Scientist: The target is a bacterial lumazine-binding protein, or possibly one domain of it. What is the site like?

Colleague: It spans helix, strand and loop, with hydrophobic side chains beside a pair of glutamates. All structures and binding changes here come from computation, with nothing measured in a lab.

Scientist: The target sequence is: MTDSEKEAVRKVIQNYIDGTYQGDAKLLRDCFHKNAVMNGYLEEQLLMGGPEPFFENIENNPSMAEGGAPYKGEIASIDVVGNVASVTLKETGFGGSMAFTDYFHLIKEAGQWKIISKTFTTE

The starting binder, a nanobody, is: QVQLQESGGGLVQAGGSLRLSCAVSGIPVSSASNYWYRQAPGKQRELVAIIFRFGFIIYADSAKGRFTISRDNTKNTVYLQMDNLKPEDTAVYYCNARREGSEYWGQGTQVTVSS

Folding the sequences together gives this model.
Amino acid sequence: MTDSEKEAVRKVIQNYIDGTYQGDAKLLRDCFHKNAVMNGYLEEQLLMGGPEPFFENIENNPSMAEGGAPYKGEIASIDVVGNVASVTLKETGFGGSMAFTDYFHLIKEAGQWKIISKTFTTE
Amino acid sequence: QVQLQESGGGLVQAGGSLRLSCAVSGIPVSSASNYWYRQAPGKQRELVAIIFRFGFIIYADSAKGRFTISRDNTKNTVYLQMDNLKPEDTAVYYCNARREGSEYWGQGTQVTVSS
């Protein structure tokens, strides 16, 4: 069991938060496993698939940082068991006023933690 | 009174292009999430593309790589640029706006793609 593993997982999710705010799609892609899925509800619309549409939208829009959005991410929980982890993230102020709950699963592969699943909903 | 009015449909040869417009009145177009749907005869209405009010865009698989949704806040209009059209794209196309729990529909515009 390692506090160091929790901090490594926290760093990945912090990079996700930072990449989202700064519009850094390269940083965001580095957070995700190549086989990752990203599923959830955006408003009333169910979205199923991988994370590439999210990365493309980040690349194709002005960043939240450039617009001064009040975006914040709060890591509500981190659980690590061996080489797998789960994280709950609460996002607020997305695009000005949207809030999300994100459930992440991560895996450690070749010494690196990567997100393999994000399941999300707007609140 | 929110109103949506589609235009730009018509008859086009396969491989051709059309741009659909959805003129929005009664609300700023940027205050809503805007959808394009289509319905072919005898089929259920299906999603084509969404532009959310915060600017993110989602396409149905059938539209990816060929269709582009956009909006112009100064003209208060949502667009659907349709390229490389196929006979399977023949349908009535509807614009839709969703804002604060309310939903608004246009009357539709016919797109017919001939082979």

Colleague: Numbering runs sequentially along each chain, without an antibody scheme. Each round is compared with the parent sequence, the best so far, and only improvements carry forward.

Scientist: The binder's Ser33, in CDR1, hydrogen-bonds to target Glu43. Does the prediction say S33D helps, hurts or is neutral?

Colleague: It hurts badly. The binder adopts a different pose, with Asp33 bonding to target Ser97 instead. Repulsion from Glu43 is a likely cause.

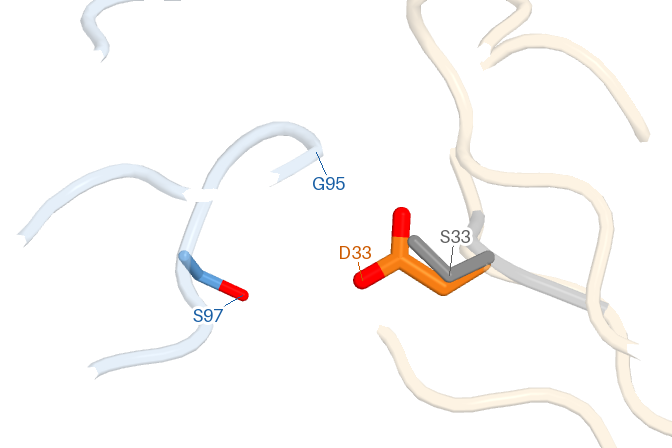
S33D near target Gly95 and Ser97, with the old binder overlaid on the new pose, the old side chain gray, the new one orange and target residues blue. Only one of the repeated predictions is pictured each time, with dashes for its possible hydrogen bonds; the text follows the consensus of the predictions, so the two can differ.

Scientist: The binder's Phe54, in CDR2, rests against target Leu42, Phe94 and Met98. Is F54I predicted to bind better or worse?

Colleague: Better, so it joins the parent sequence. Ile54 keeps Phe94 and Met98 but loosens from Leu42, while binder Phe52 trades target Glu43 for Gln45. A compact hydrophobe may fit this patch more easily than a ring.

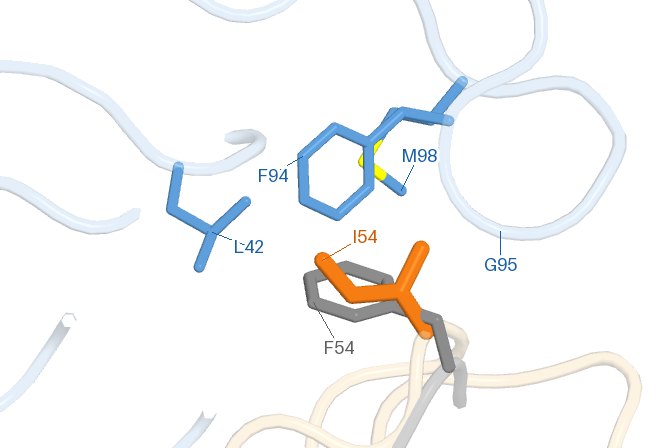
F54I with target Leu42, Phe94, Gly95 and Met98.

Scientist: The binder's Arg98, in CDR3, forms a salt bridge with target Glu44. What is the expected outcome of R98G?

Colleague: Probably diminished binding. Glycine makes no lasting contact, and the lost charge pair likely accounts for the drop.

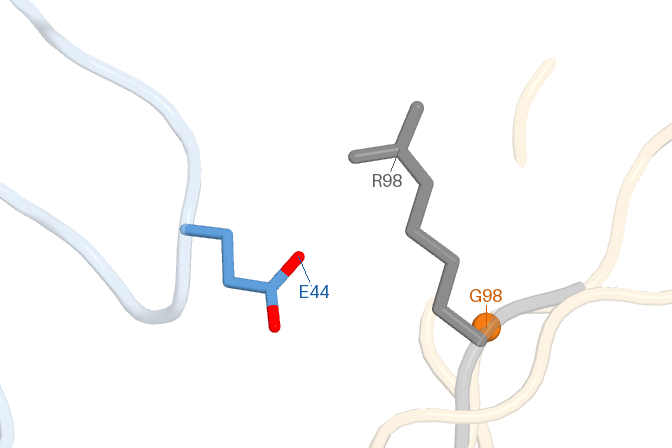
R98G with target Glu44.

Scientist: The binder's Ile58, in CDR2, lies against target Leu47. What happens with I58L?

Colleague: Predicted binding decreases. Leu58 still meets Leu47, so the contacts don't explain it. Isoleucine's particular shape may matter.

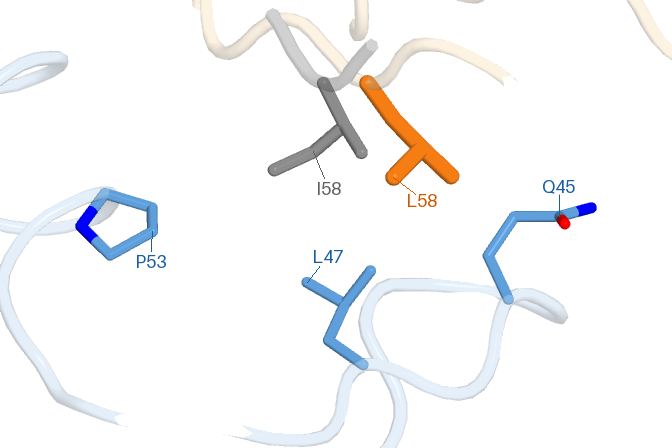
I58L with target Gln45, Leu47 and Pro53.

Scientist: On the binder, Tyr35 in CDR1 grazes target Glu43 and Gln45. In CDR2, Phe52 contacts target Leu42 and Gln45, and Arg53 hydrogen-bonds to target Ser97. Is modelled binding stronger or weaker with Y35L+F52I+R53Q?

Colleague: Much weaker, with no reliable pose. Two rings and a positive charge disappear together, so no single mutation can take the blame.

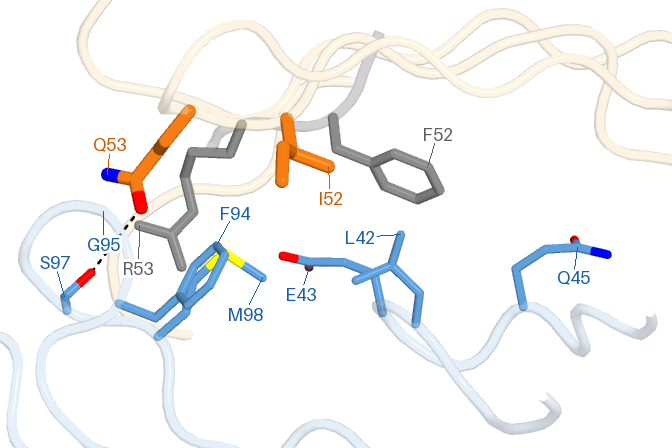
F52I and R53Q with target residues including Leu42, Glu43, Gln45 and Ser97.

Scientist: The binder's Ile54 sits against target Phe94 and Met98. How does I54Y rate?

Colleague: It is predicted to hurt severely, leaving the binder's placement uncertain. Phenylalanine already trails isoleucine here, and tyrosine adds a hydroxyl that this greasy patch may struggle to accommodate.

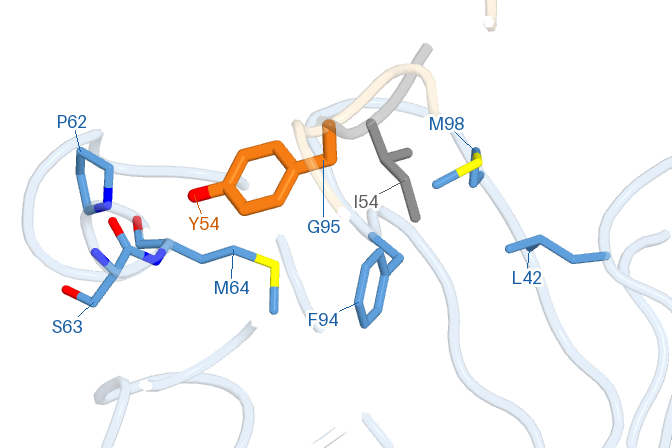
I54Y with target residues including Leu42, Phe94 and Met98.

Scientist: The binder's Ile50, in CDR2, leans on target Gln45. Would I50R bind better or worse?

Colleague: Far worse, by prediction, although Arg50 forms salt bridges with target Glu43 and Glu44 and a hydrogen bond to Gln45. Binder Ser33 loses Glu43, binder Phe56 loses target Phe94, and the backbone bond to target Asn57 passes from binder Ile57 to Phe56. Fitting arginine in seems to disturb more than it repays.

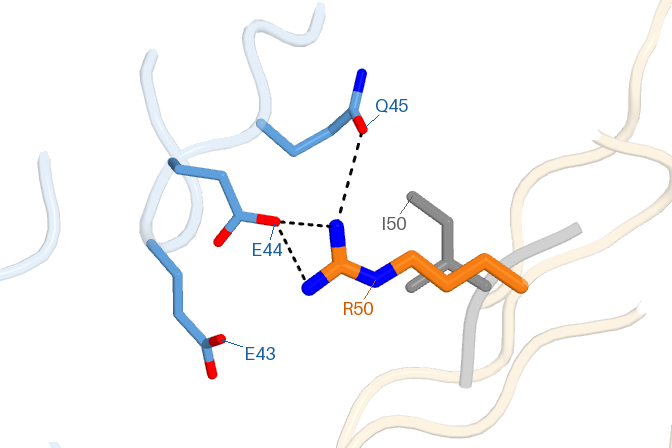
I50R with target Glu43, Glu44 and Gln45.

Scientist: Binder Tyr35 skims target Glu43 and Gln45. In CDR2, Gly55 brushes target Asn57 and Asn61, and Phe56 nestles among target Leu42, Phe54, Asn57 and Phe94. What should I expect from Y35S+G55P+F56L?

Colleague: Probably greatly diminished binding, and no convincing complex emerges. Proline could strain the loop, or the lost rings could matter, but this round can't separate them.

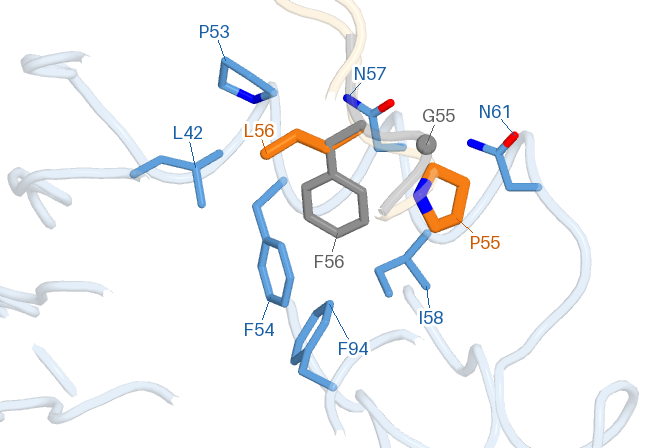
G55P and F56L with target residues including Phe54, Asn57, Asn61 and Phe94.

Scientist: Suppose binder Arg53, with its hydrogen bond to target Ser97, changes alone. What does R53N do?

Colleague: Predicted binding falls steeply, without a dependable pose. Asparagine can hydrogen-bond too, so arginine's reach or its charge near the target's glutamates may be what counts.

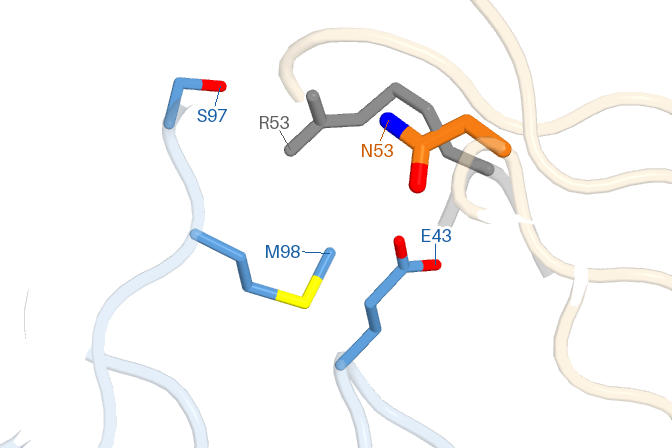
R53N overlaid on the earlier pose, with target Glu43, Ser97 and Met98.

Scientist: Binder Phe56 touches target Leu42, Phe54, Asn57 and Phe94. Stronger or weaker for F56T?

Colleague: Much weaker in the prediction, which finds no trustworthy arrangement. Small, polar threonine probably cannot replace a ring among those hydrophobic side chains.

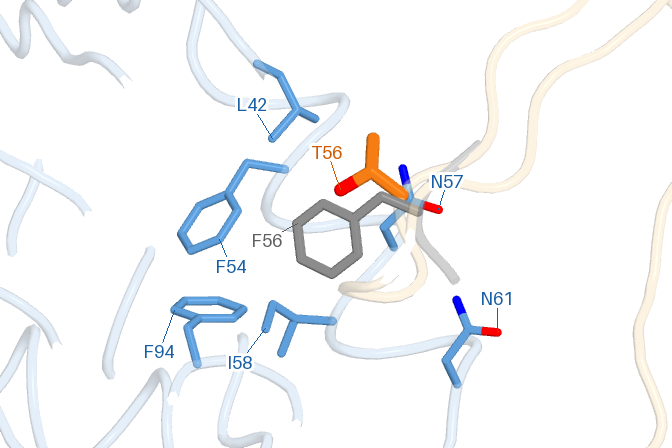
F56T with target residues including Leu42, Phe54, Asn57 and Phe94.

Scientist: Back to binder Arg53 and its bond to target Ser97. Does R53P help or hurt?

Colleague: It hurts predicted binding greatly. The pose shifts, placing Pro53 against target Gly95 and Met98. Binder Tyr35 gains a hydrogen bond to Glu43, but binder Phe52 loses Gln45 and Ile54 loses Met98. Like asparagine, proline lacks reach and charge, and it may also distort the loop.

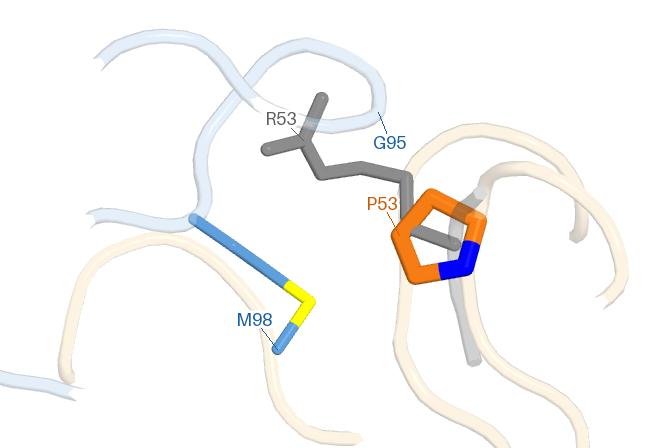
R53P with target Gly95 and Met98, the old binder overlaid on the new pose.

Scientist: Binder Gly55 only just reaches target Asn57 and Asn61. Is G55Y a better or worse prospect?

Colleague: Its computed binding is far worse, even though Tyr55 lies against target Asn61 and Pro62 and binder Arg53 picks up Met98. The added contacts don't explain that. The loop may need a backbone shape that glycine adopts most easily.

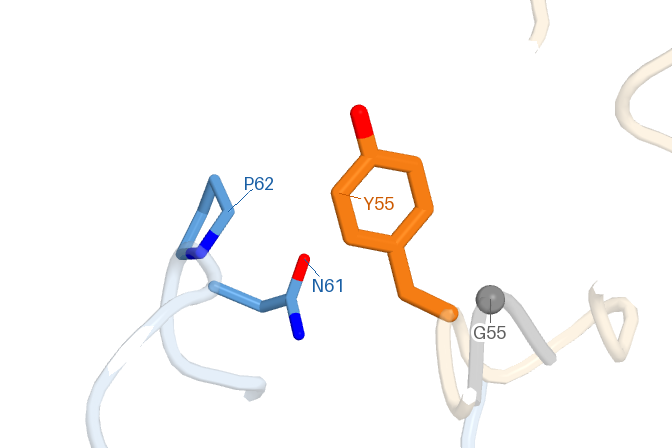
G55Y with target Asn61 and Pro62.

Scientist: What is the expected outcome of I58T, where the binder's isoleucine meets target Leu47?

Colleague: Probably reduced binding. Thr58 hardly reaches Leu47. Together with the leucine result, this suggests that both isoleucine's shape and its hydrophobic bulk matter.

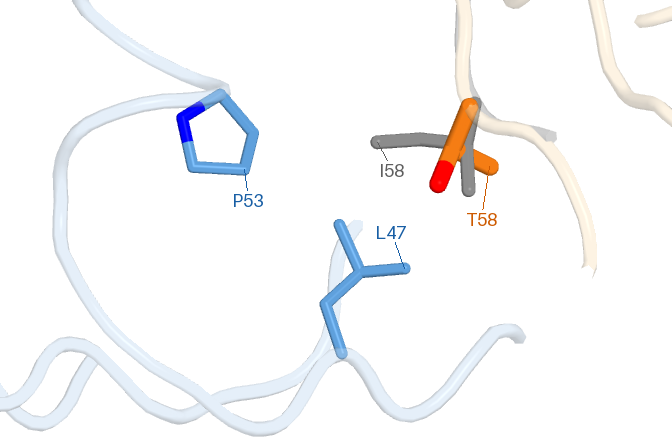
I58T with target Leu47 and Pro53.

Scientist: Binder Tyr35 grazes target Glu43 and Gln45, binder Phe56 contacts target Leu42, Phe54, Asn57 and Phe94, and binder Arg98 pairs with Glu44. What happens with Y35F+F56R+R98E?

Colleague: Predicted binding drops sharply, and the pose is unresolved. A charge among hydrophobes and a glutamate facing Glu44 are both plausible causes, though neither is isolated.

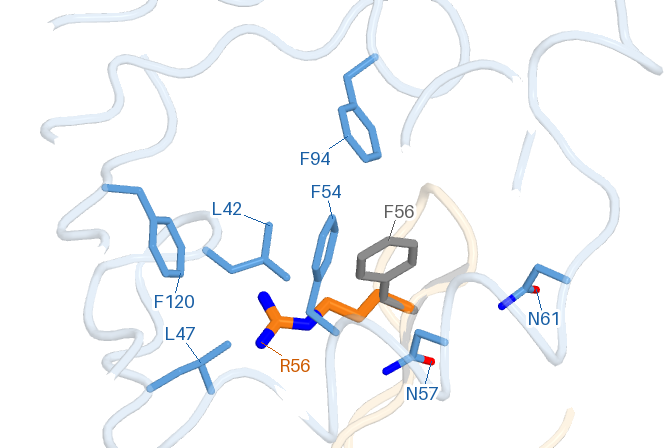
F56R overlaid on the earlier pose, with target residues including Leu42, Phe54, Asn57 and Phe94.

Scientist: Take binder Phe56 alone, with those same neighbors. Is F56M stronger or weaker?

Colleague: Predicted to be much weaker. Met56 keeps target Phe54 and Asn57 but loses Leu42 and Phe94. Hydrophobicity alone seems insufficient without a broad, flat ring.

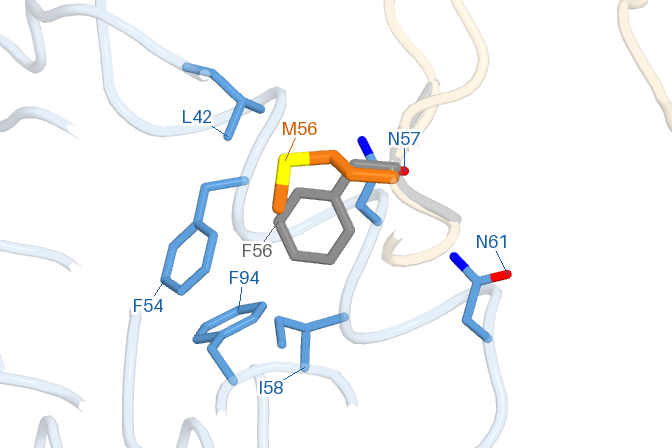
F56M with target residues including Leu42, Phe54, Asn57 and Phe94.

Scientist: Binder Ser33 hydrogen-bonds to target Glu43. How would you rate S33W?

Colleague: It hurts modelled binding considerably. Trp33 also bonds to Glu43 and presses against Glu43 and Glu44, so the contacts offer no clear explanation. The rigid double ring may be too bulky there.

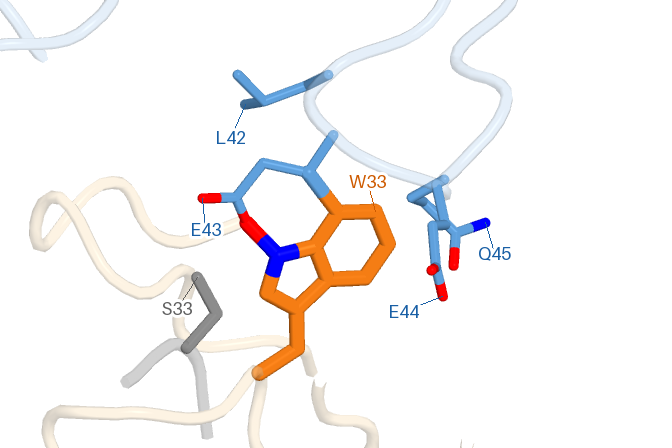
S33W with target Leu42, Glu43, Glu44 and Gln45.

Scientist: And S33A, replacing that same serine bonded to Glu43: better or worse?

Colleague: Better; predicted binding improves, and the parent sequence now carries F54I+S33A. Ala33 scarcely contacts Glu43, but binder Tyr35 gains a hydrogen bond to Gln45, Phe52 regains Glu43, and Arg53 makes a backbone hydrogen bond with Glu43. Removing the hydroxyl may let the target's loop settle against other partners.

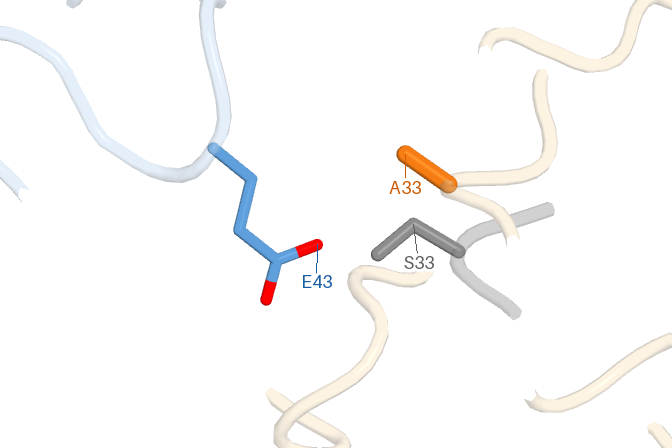
S33A with target Glu43.

Scientist: Binder Ala33 sits lightly by target Glu43, binder Phe56 contacts target Leu42, Phe54, Asn57 and Phe94, and binder Ile57 has a backbone bond to Asn57. What is expected of A33L+F56W+I57T?

Colleague: Probably improved binding, and all three carry forward. Leu33 lies along target Glu43, Glu44 and Gln45. Trp56 keeps target Phe54, Asn57 and Phe94, exchanging Leu42 for target Ile58, while Thr57 retains the backbone bond. Binder Arg53 gains a salt bridge with Glu44, though contacts from Arg53 to Met98 and Ile54 to Leu42 fall away. Fuller packing could explain the gain, but no mutation earns individual credit.

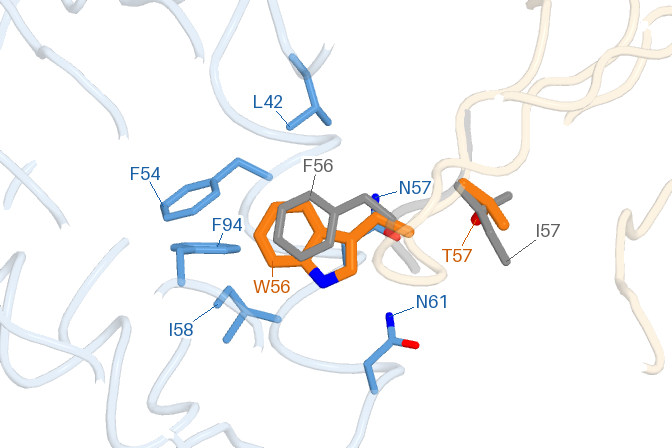
F56W and I57T with target residues including Phe54, Asn57, Ile58 and Phe94.

Scientist: Which design comes out best overall?

Colleague: That one, S33L+F54I+F56W+I57T relative to the start. It is predicted to bind far better than the starting nanobody, with a confidently modelled interface.

Its sequence is: QVQLQESGGGLVQAGGSLRLSCAVSGIPVSSALNYWYRQAPGKQRELVAIIFRIGWTIYADSAKGRFTISRDNTKNTVYLQMDNLKPEDTAVYYCNARREGSEYWGQGTQVTVSS

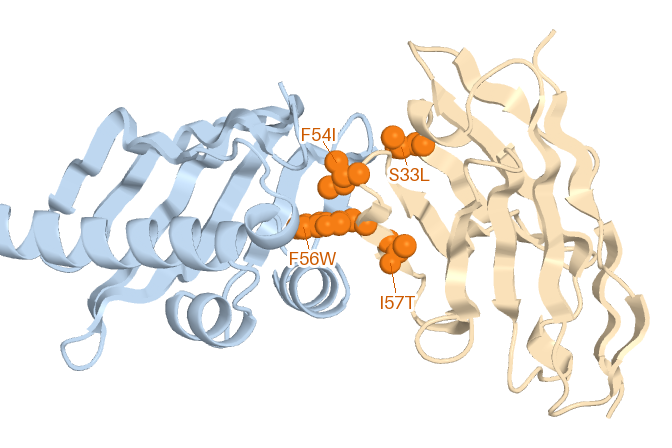
The whole final complex, with the target pale blue, the binder pale orange and side chains that differ from the start as orange spheres.

Scientist: So what does this target want from a binder?

Colleague: The predictions favor hydrophobic packing from CDR2. That means an aromatic ring at binder position 56 against target Phe54 and Phe94, isoleucine at 54 against Phe94 and Met98, and isoleucine at 58 against Leu47. Binder Phe52 and Ile50 cover the neighboring surface, Gly55 stays glycine, and position 57 bonds to target Asn57 through its backbone.

Around target Glu43, Glu44 and Gln45, they favor alanine at binder position 33, or leucine in the combination tried, with Arg53 pairing with both glutamates and Tyr35 bonding to Gln45. Binder Arg98 is worth keeping, although its salt bridge is not evident in the final model, where framework Lys64 pairs with target Glu56.

They disfavor aspartate or tryptophan at binder position 33, arginine at 50, tyrosine at 54 or 55, and losing Arg53 or the ring at 56. Extra contacts or charge pairs alone do not ensure better predicted binding.